Nanobody mutations against a FeoA-like protein

The target is the ferrous iron transporter FeoA-like domain-containing protein from an unclassified Sulfurovum.

Target sequence: MLLNELDENTKAVITSINAGRELKSRLYSFGLTKGKEFKVKRYSLNKNVVEIEVDRSLVGLRRGESEKIEVEIIS

Starting nanobody, numbered sequentially along the chain: EVQLVESGGGLVQPGGSLRLSCAASGYTSSILVMGWYRQAPGKGREFVAAINRGGSTYYADSVKGRFTISRDNSKNTVYLQMNSLRAEDTAVYYCAAFSSSISGNDYWGQGTQVTVSS

Predicted structure:
């Protein structure tokens, strides 16, 4: 399932990143790699932005980014 | 605005070491991630290493175990210690700083050349 399909407060793990080289590199610099665990904190009103917590830091992702990240729910 | 100034590049033999520095100035309170990218001739820029505000570090697989990123918060400066250098590490190394959004503001230095030549 895709990261932007998760409900708020869901914990998940990244299973795949289906992005071009530049977006992949940007995600890697924020620690978003295969096998990384994170928690969905909140969505913007229109759900175009999801804020996730990874390594105790909050990172915002737009739909164009979050829809390219495959995940599995942990809890 | 944030300004980033790199230093420490140069010519080194394979197996050698270099330490890069990146000093940030200006409005730095919004920066979540600082790190290093590199660009070899004819290729796109690629991620090397990053450190977030909380101290967590991230590395490209190609440099894990050889490069170490660190930060001196009192100076708004990050360092990249590069050990066991190889010819494929030859590139222009850019310091980068990013806000808390993947598509948010980004700031880039002008780059410092690292050349590993046998």
């Amino acid at each position: 399932m895709l990261l932007n399909e998760l409900d708020e407060n869901t914990k998940a793990v990244i299973t795949s990143i289906n992005a071009g080289r530049e977006l992949k590199s940007r995600l890697y610099s924020f620690g978003l790699t295969k096998g990384k665990e994170f928690k969905v904190k909140r969505y913007s009103l229109n759900k175009n932005v999801v804020e996730i917590e990874v390594d105790r830091s909050l990172v915002g992702l737009r739909r164009g980014e979050s829809e390219k990240i495959e995940v599995e729910i942990i809890s | 605005e944030v300004q980033l100034v790199e230093s420490g590049g140069g010519l080194v033999q394979p197996g050698g070491s270099l330490r890069l520095s990146c000093a940030a100035s200006g409005y730095t309170s919004s920066i979540l991630v600082m790190g290093w990218y590199r660009q070899a001739p004819g290729k796109g820029r690629e991620f090397v290493a990053a450190i977030n505000r909380g101290g967590s570090t991230y590395y490209a697989d190609s440099v894990k175990g050889r490069f170490t990123i660190s930060r001196d918060n009192s100076k708004n400066t990050v360092y990249l210690q590069m050990n066991s250098l190889r010819a494929e590490d030859t590139a222009v190394y850019y310091c980068a700083a990013f806000s808390s959004s993947i598509s948010g503001n980004d700031y880039w230095g002008q780059g410092t050349q690292v050349t590993v030549s046998s």

All structures and binding outcomes here come from computation, and none has been tested by experiment.

What happens with aspartate in place of Ser100, in the nanobody's CDR3? The mutation is computed to be strongly unfavorable. In the starting design, which serves as the baseline, Ser100 forms a backbone-to-backbone hydrogen bond with Gly60 in a target strand. The mutant cannot be placed reliably on the target, so its contacts are unknown. Aspartate may disturb the local backbone shape that this pairing needs.

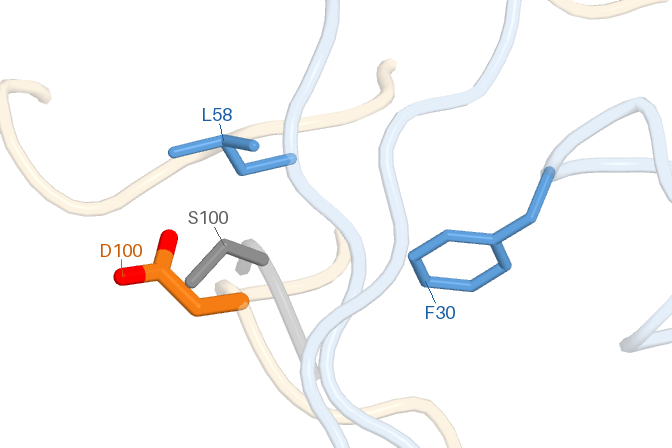
Aspartate in place of Ser100 near target Phe30 and Leu58, with the old side chain gray, the new one orange and target residues blue. Each close-up shows one of several predicted models, with close polar atoms joined by dashes; some don't hold up in repeat predictions, and the text doesn't count them.

How does threonine fare in place of Ile102, in the same loop? Predicted binding is reduced. Isoleucine packs against the target's Leu27, Phe30, Val59, Leu61 and Glu65, while its backbone hydrogen-bonds to Arg26 and Gly60. Threonine rests only against Arg62. The nanobody's Ser100 and Ser101 pick up bonds to Arg26 and Gly60 respectively, but these apparently cannot replace a hydrophobic side chain seated in a largely nonpolar patch.

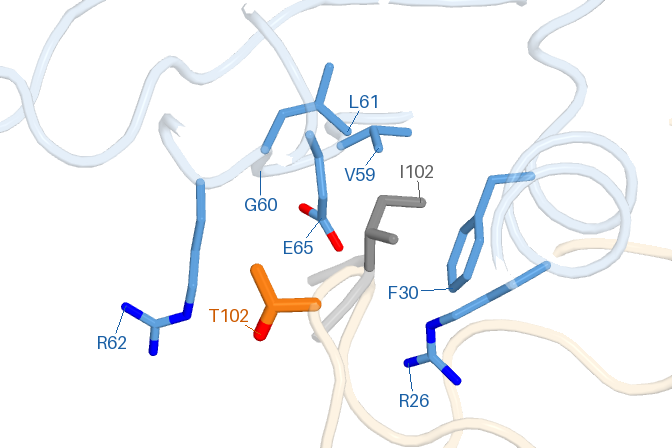
Threonine in place of Ile102, with target Arg26, Phe30, Val59, Gly60, Leu61, Arg62 and Glu65.

What about lysine in place of Ser100? This mutant is predicted to bind more weakly than the baseline. The backbone bond to target Gly60 survives, and the long, positive side chain adds no contact. The contacts do not explain the loss.

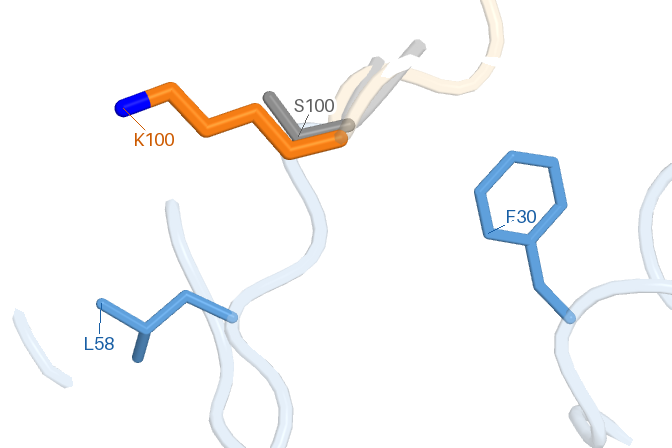
Lysine in place of Ser100, with target Phe30 and Leu58.

And valine in place of Ser100? It is expected to reduce affinity sharply. Where serine pairs with target Gly60, the mutant gives no dependable binding arrangement. Negative, positive and nonpolar replacements all fall short, which suggests that serine's small size, or the backbone shape it allows, matters here.

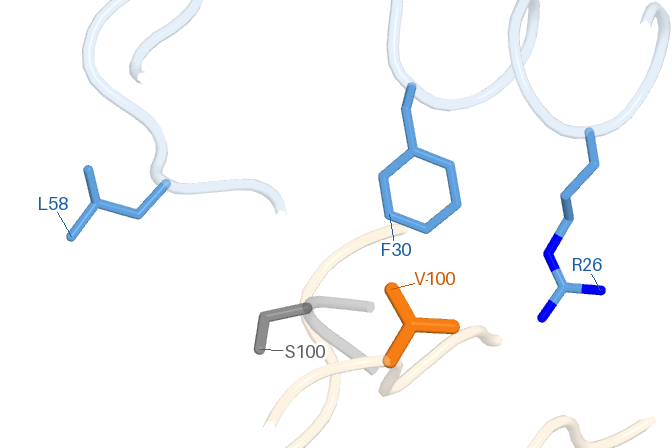
Valine in place of Ser100, laid onto the baseline's pose, with target Arg26, Phe30 and Leu58.

What does tyrosine do in place of Ile102? The mutation is predicted to be deleterious. Tyrosine keeps the backbone bond to target Arg26, but lies against Val49, Gly60 and Arg62 instead of isoleucine's nonpolar partners. Positions 100 and 102 both lose their backbone pairing with Gly60, although the nanobody's Ser100 and Ser101 gain bonds to Arg26. The broad ring probably does not fit where the compact isoleucine sits.

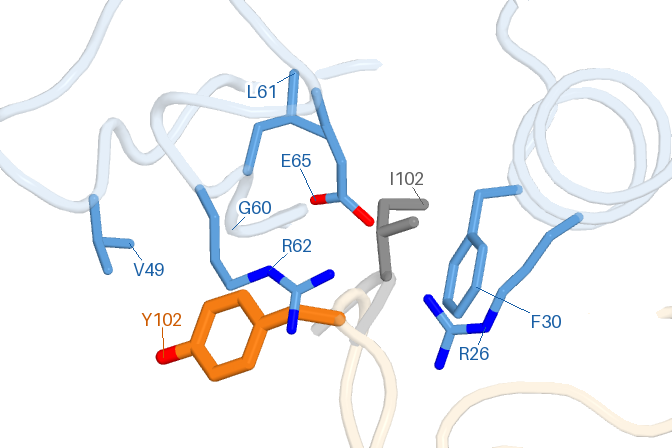
Tyrosine in place of Ile102, with target Arg26, Phe30, Val49, Gly60, Leu61, Arg62 and Glu65.

What is the effect of aspartate in place of Ser101, also in CDR3? Predicted binding is greatly reduced. Serine only grazes the target's Arg26, Phe30 and Gly60, and aspartate makes no lasting contact. Such a small change in contacts does not account for the result, though a charge next to the nanobody's Ile102 might unsettle the loop.

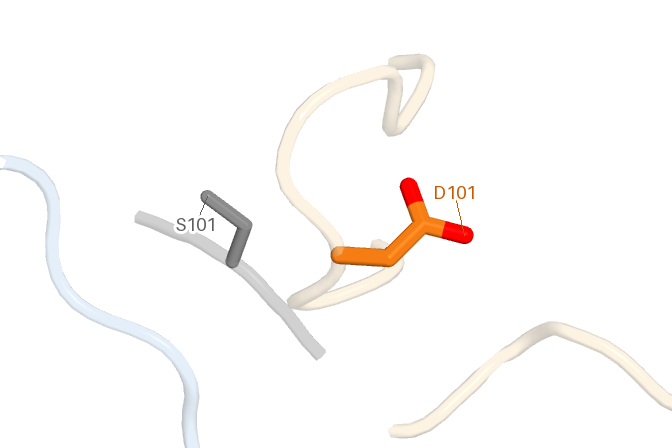
Aspartate in place of Ser101, with the baseline laid onto the mutant's pose and no target residue close enough to draw.

How does the design respond to serine in place of Gly104 in CDR3? The change is computed to be unfavorable. Both residues merely brush target Arg26, so the contacts offer no explanation. Glycine can adopt backbone angles that are costly for other residues, and the loop may rely on that freedom.

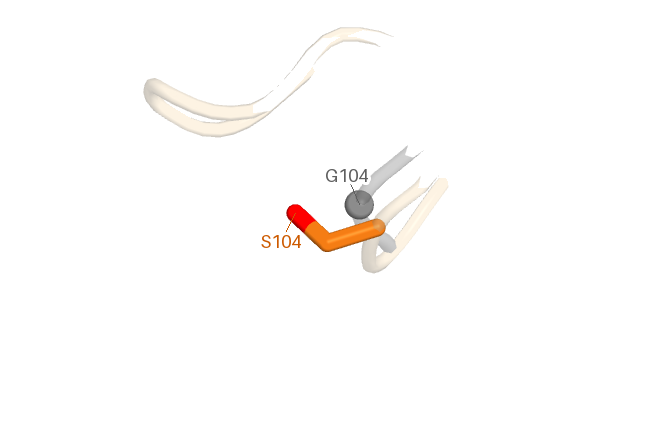
Serine in place of Gly104, with no target residue close enough to draw.

What follows from phenylalanine in place of Ser101? Predicted binding is essentially unchanged, and the baseline keeps serine. The ring packs against target Val49 and Gly60, where serine has only glancing contacts, yet this brings no clear benefit. Position 101 seems to have room for bulk, so aspartate's difficulty is more likely chemistry than size.

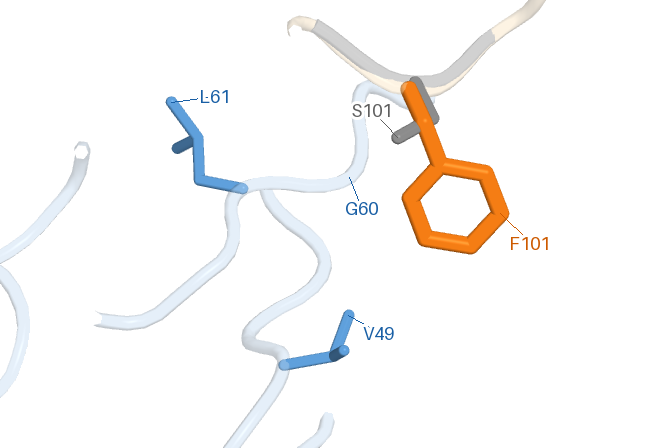
Phenylalanine in place of Ser101, with target Val49, Gly60 and Leu61.

How about glutamate in place of Ile102? This mutant is predicted to bind far more weakly, and it has no well-defined position on the target. Isoleucine's site would put the carboxylate among nonpolar side chains and near the target's negative Glu65. Together with threonine and tyrosine, this points to a need for both hydrophobicity and the right shape.

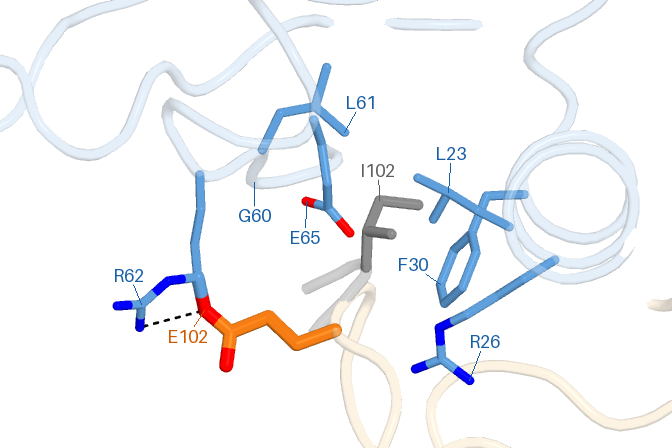
Glutamate in place of Ile102, with target Leu23, Arg26, Phe30, Gly60, Leu61, Arg62 and Glu65.

What happens in CDR1 with glutamine in place of Leu32? The mutation is expected to enhance affinity, and this mutant becomes the baseline. Leucine packs against target Phe30 and Ser57, whereas glutamine holds no steady contact. Meanwhile the nanobody's Asp106 adds packing against target Arg26, already its salt-bridge partner. Leucine's contacts are evidently dispensable in the model. A polar residue may suit this spot better or let CDR3 settle, but the cause is uncertain.

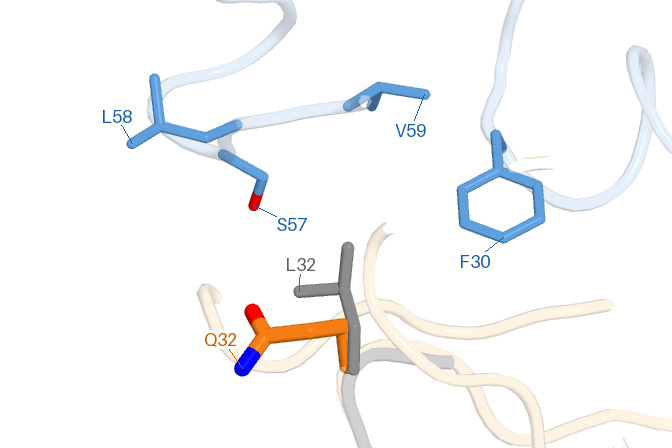
Glutamine in place of Leu32, with target Phe30, Ser57, Leu58 and Val59.

With Gln32 carried forward, what does asparagine do in place of Ser103 in CDR3? It is predicted to be highly deleterious. Serine hydrogen-bonds to the target's Arg62 and Glu65, while asparagine keeps no stable contact, and the nanobody's Asp106 stops packing on Arg26. A hydroxyl can both donate and accept hydrogen bonds at short reach. The larger amide can do both too, but probably has the wrong geometry here.

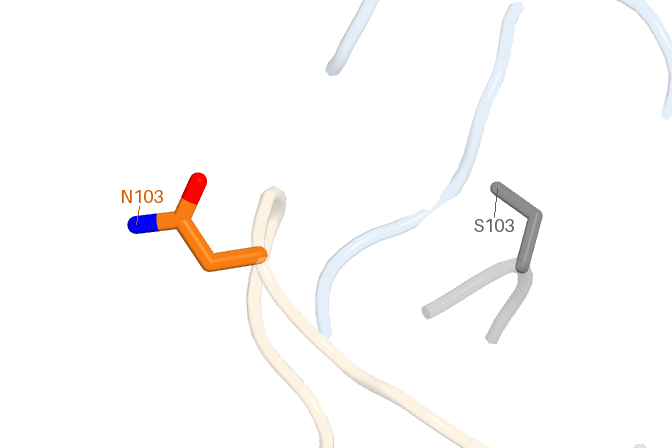
Asparagine in place of Ser103, with the baseline laid onto the mutant's pose and no target residue close enough to draw.

How does tyrosine in place of Asn52, in CDR2, compare? Predicted binding drops steeply. In the baseline, asparagine hydrogen-bonds to target Ser57. Tyrosine instead bonds to the backbone of Phe30 and packs against Phe30 and Ser57, but the nanobody's Val33 and Phe98 both lose their packing on target Ser29. The ring may win its own contacts by pushing its neighbors off the target helix.

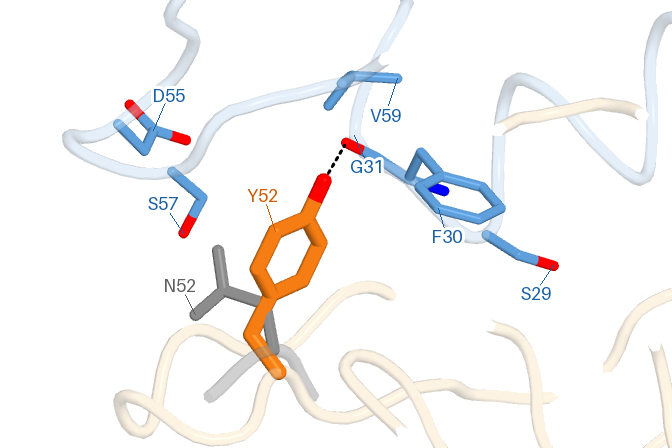
Tyrosine in place of Asn52, with target Ser29, Phe30, Gly31, Asp55, Ser57 and Val59.

What comes of valine in place of Ser103? The mutation is computed to be very unfavorable. Valine leans against target Arg62, but has no hydroxyl to keep serine's bonds to Arg62 and Glu65. The nanobody also loses Ser100's pairing with Gly60 and Asp106's packing on Arg26, despite some new packing by Tyr37 and Ser101. As with asparagine, the likely lesson is that this charged spot suits a small hydroxyl.

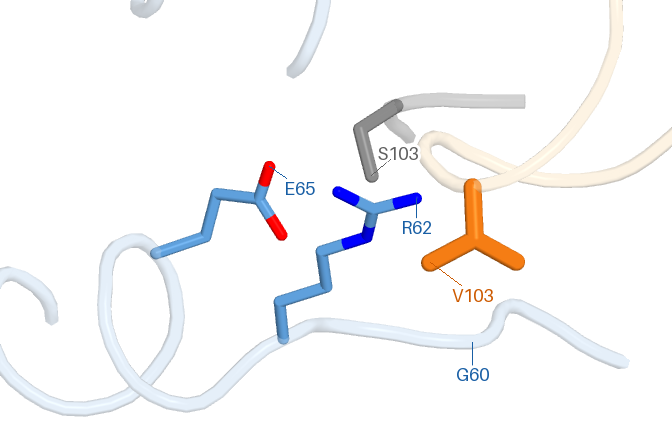
Valine in place of Ser103, with target Gly60, Arg62 and Glu65.

What about glutamate in place of Asp106 in CDR3? Predicted binding is improved, and Glu106 joins Gln32 in the baseline. Both acids form a salt bridge with target Arg26, although glutamate lacks aspartate's additional packing against it. The extra methylene may let the charges meet with less strain, but the contacts alone do not show why it helps.

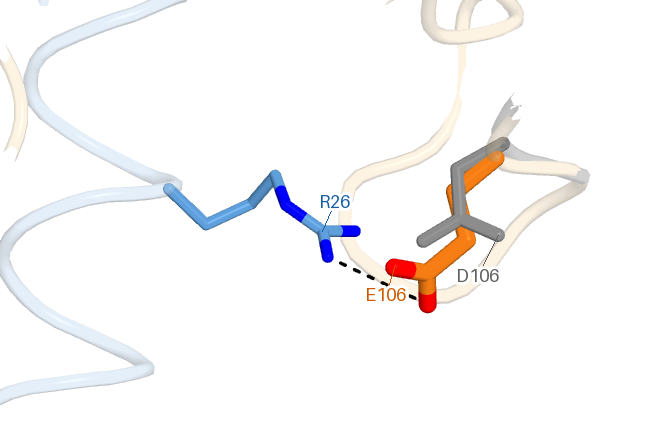
Glutamate in place of Asp106, with target Arg26.

How does tryptophan fare in place of Tyr58 in CDR2? It is expected to reduce affinity severely. Tyrosine packs against the target's Phe30, Gly31 and Asp55 and hydrogen-bonds to Asp55. With tryptophan, no trustworthy complex emerges. The residue is still aromatic, but its larger ring system lacks the hydroxyl and may not fit against this stretch of the target.

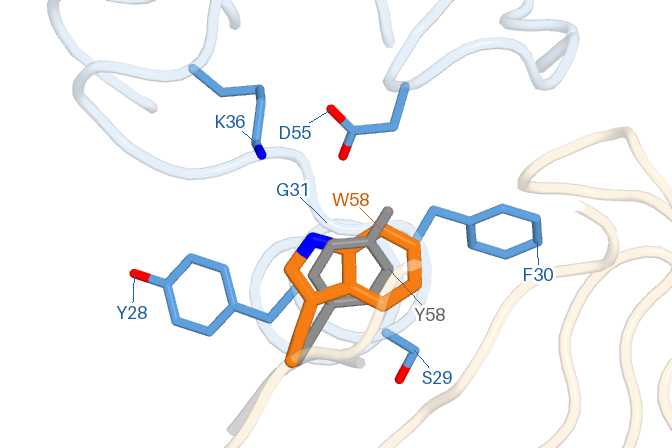
Tryptophan in place of Tyr58, with target Tyr28, Ser29, Phe30, Gly31, Lys36 and Asp55.

And glutamine in place of Tyr58? The mutant is predicted to bind much more weakly than the baseline. Of tyrosine's contacts, only the packing on target Gly31 remains. The nanobody's Ser56 gains a hydrogen bond to target Asp55, but its Tyr37 and Ile102 lose packing on Ser25 and Arg26 respectively. Neither a larger aromatic nor a flexible polar residue substitutes, suggesting that tyrosine's ring and hydroxyl work together.

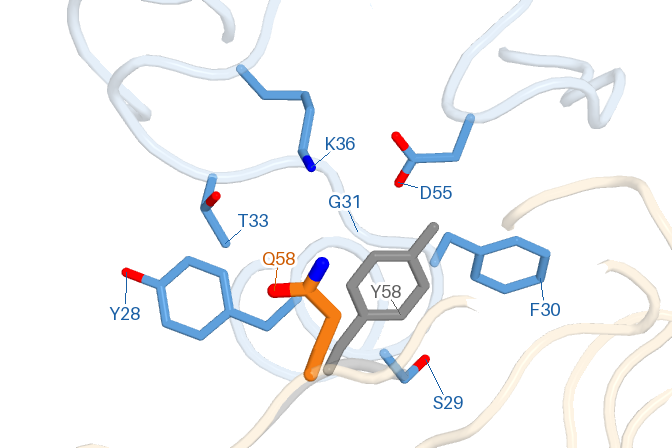
Glutamine in place of Tyr58, with target Tyr28, Ser29, Phe30, Gly31, Thr33, Lys36 and Asp55.

The best design overall has glutamine in place of Leu32 and glutamate in place of Asp106. It is predicted to bind much more tightly than the starting nanobody, with a confidently modelled interface.

Final sequence: EVQLVESGGGLVQPGGSLRLSCAASGYTSSIQVMGWYRQAPGKGREFVAAINRGGSTYYADSVKGRFTISRDNSKNTVYLQMNSLRAEDTAVYYCAAFSSSISGNEYWGQGTQVTVSS

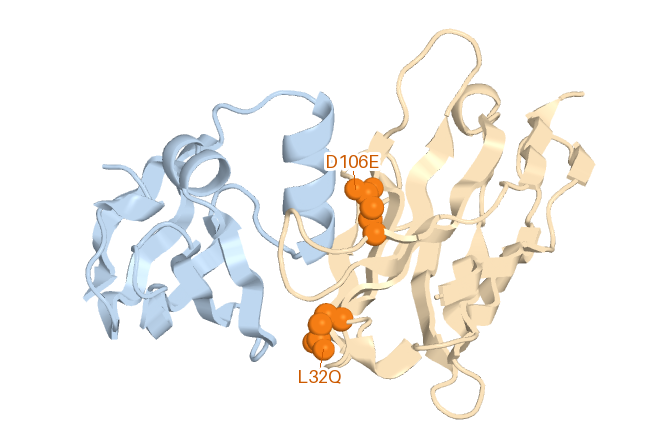
The whole final complex, with the target pale blue, the nanobody pale orange, and the side chains of Gln32 and Glu106 as orange spheres.

Against this target, the predictions favor a CDR3 that pairs its backbone with Gly60 and sets a branched hydrophobic side chain, Ile102, among Leu27, Phe30, Val59 and Leu61. Around it they favor small residues: serine at 100, glycine at 104, and serine at 103 for its hydrogen bond to target Glu65. Target Arg26 is best met by an acid at 106, with glutamate ahead of aspartate. In CDR2, they favor Tyr58 against target Phe30, Gly31 and Asp55, and Asn52 beside target Ser57. In CDR1, polar glutamine is preferred to leucine at 32.

The nanobody's Val33, Tyr37, Phe47, Ala50 and Phe98 cover the target helix from Ser25 to Phe30, and its Glu46 forms a salt bridge with target Arg21, though these positions are untested by mutation. The predictions argue against acids at nanobody positions 100 to 102, larger side chains at 100, 103 or 104, and bulkier rings at 52, 58 or 102. Position 101 tolerates an aromatic ring, but with no predicted gain.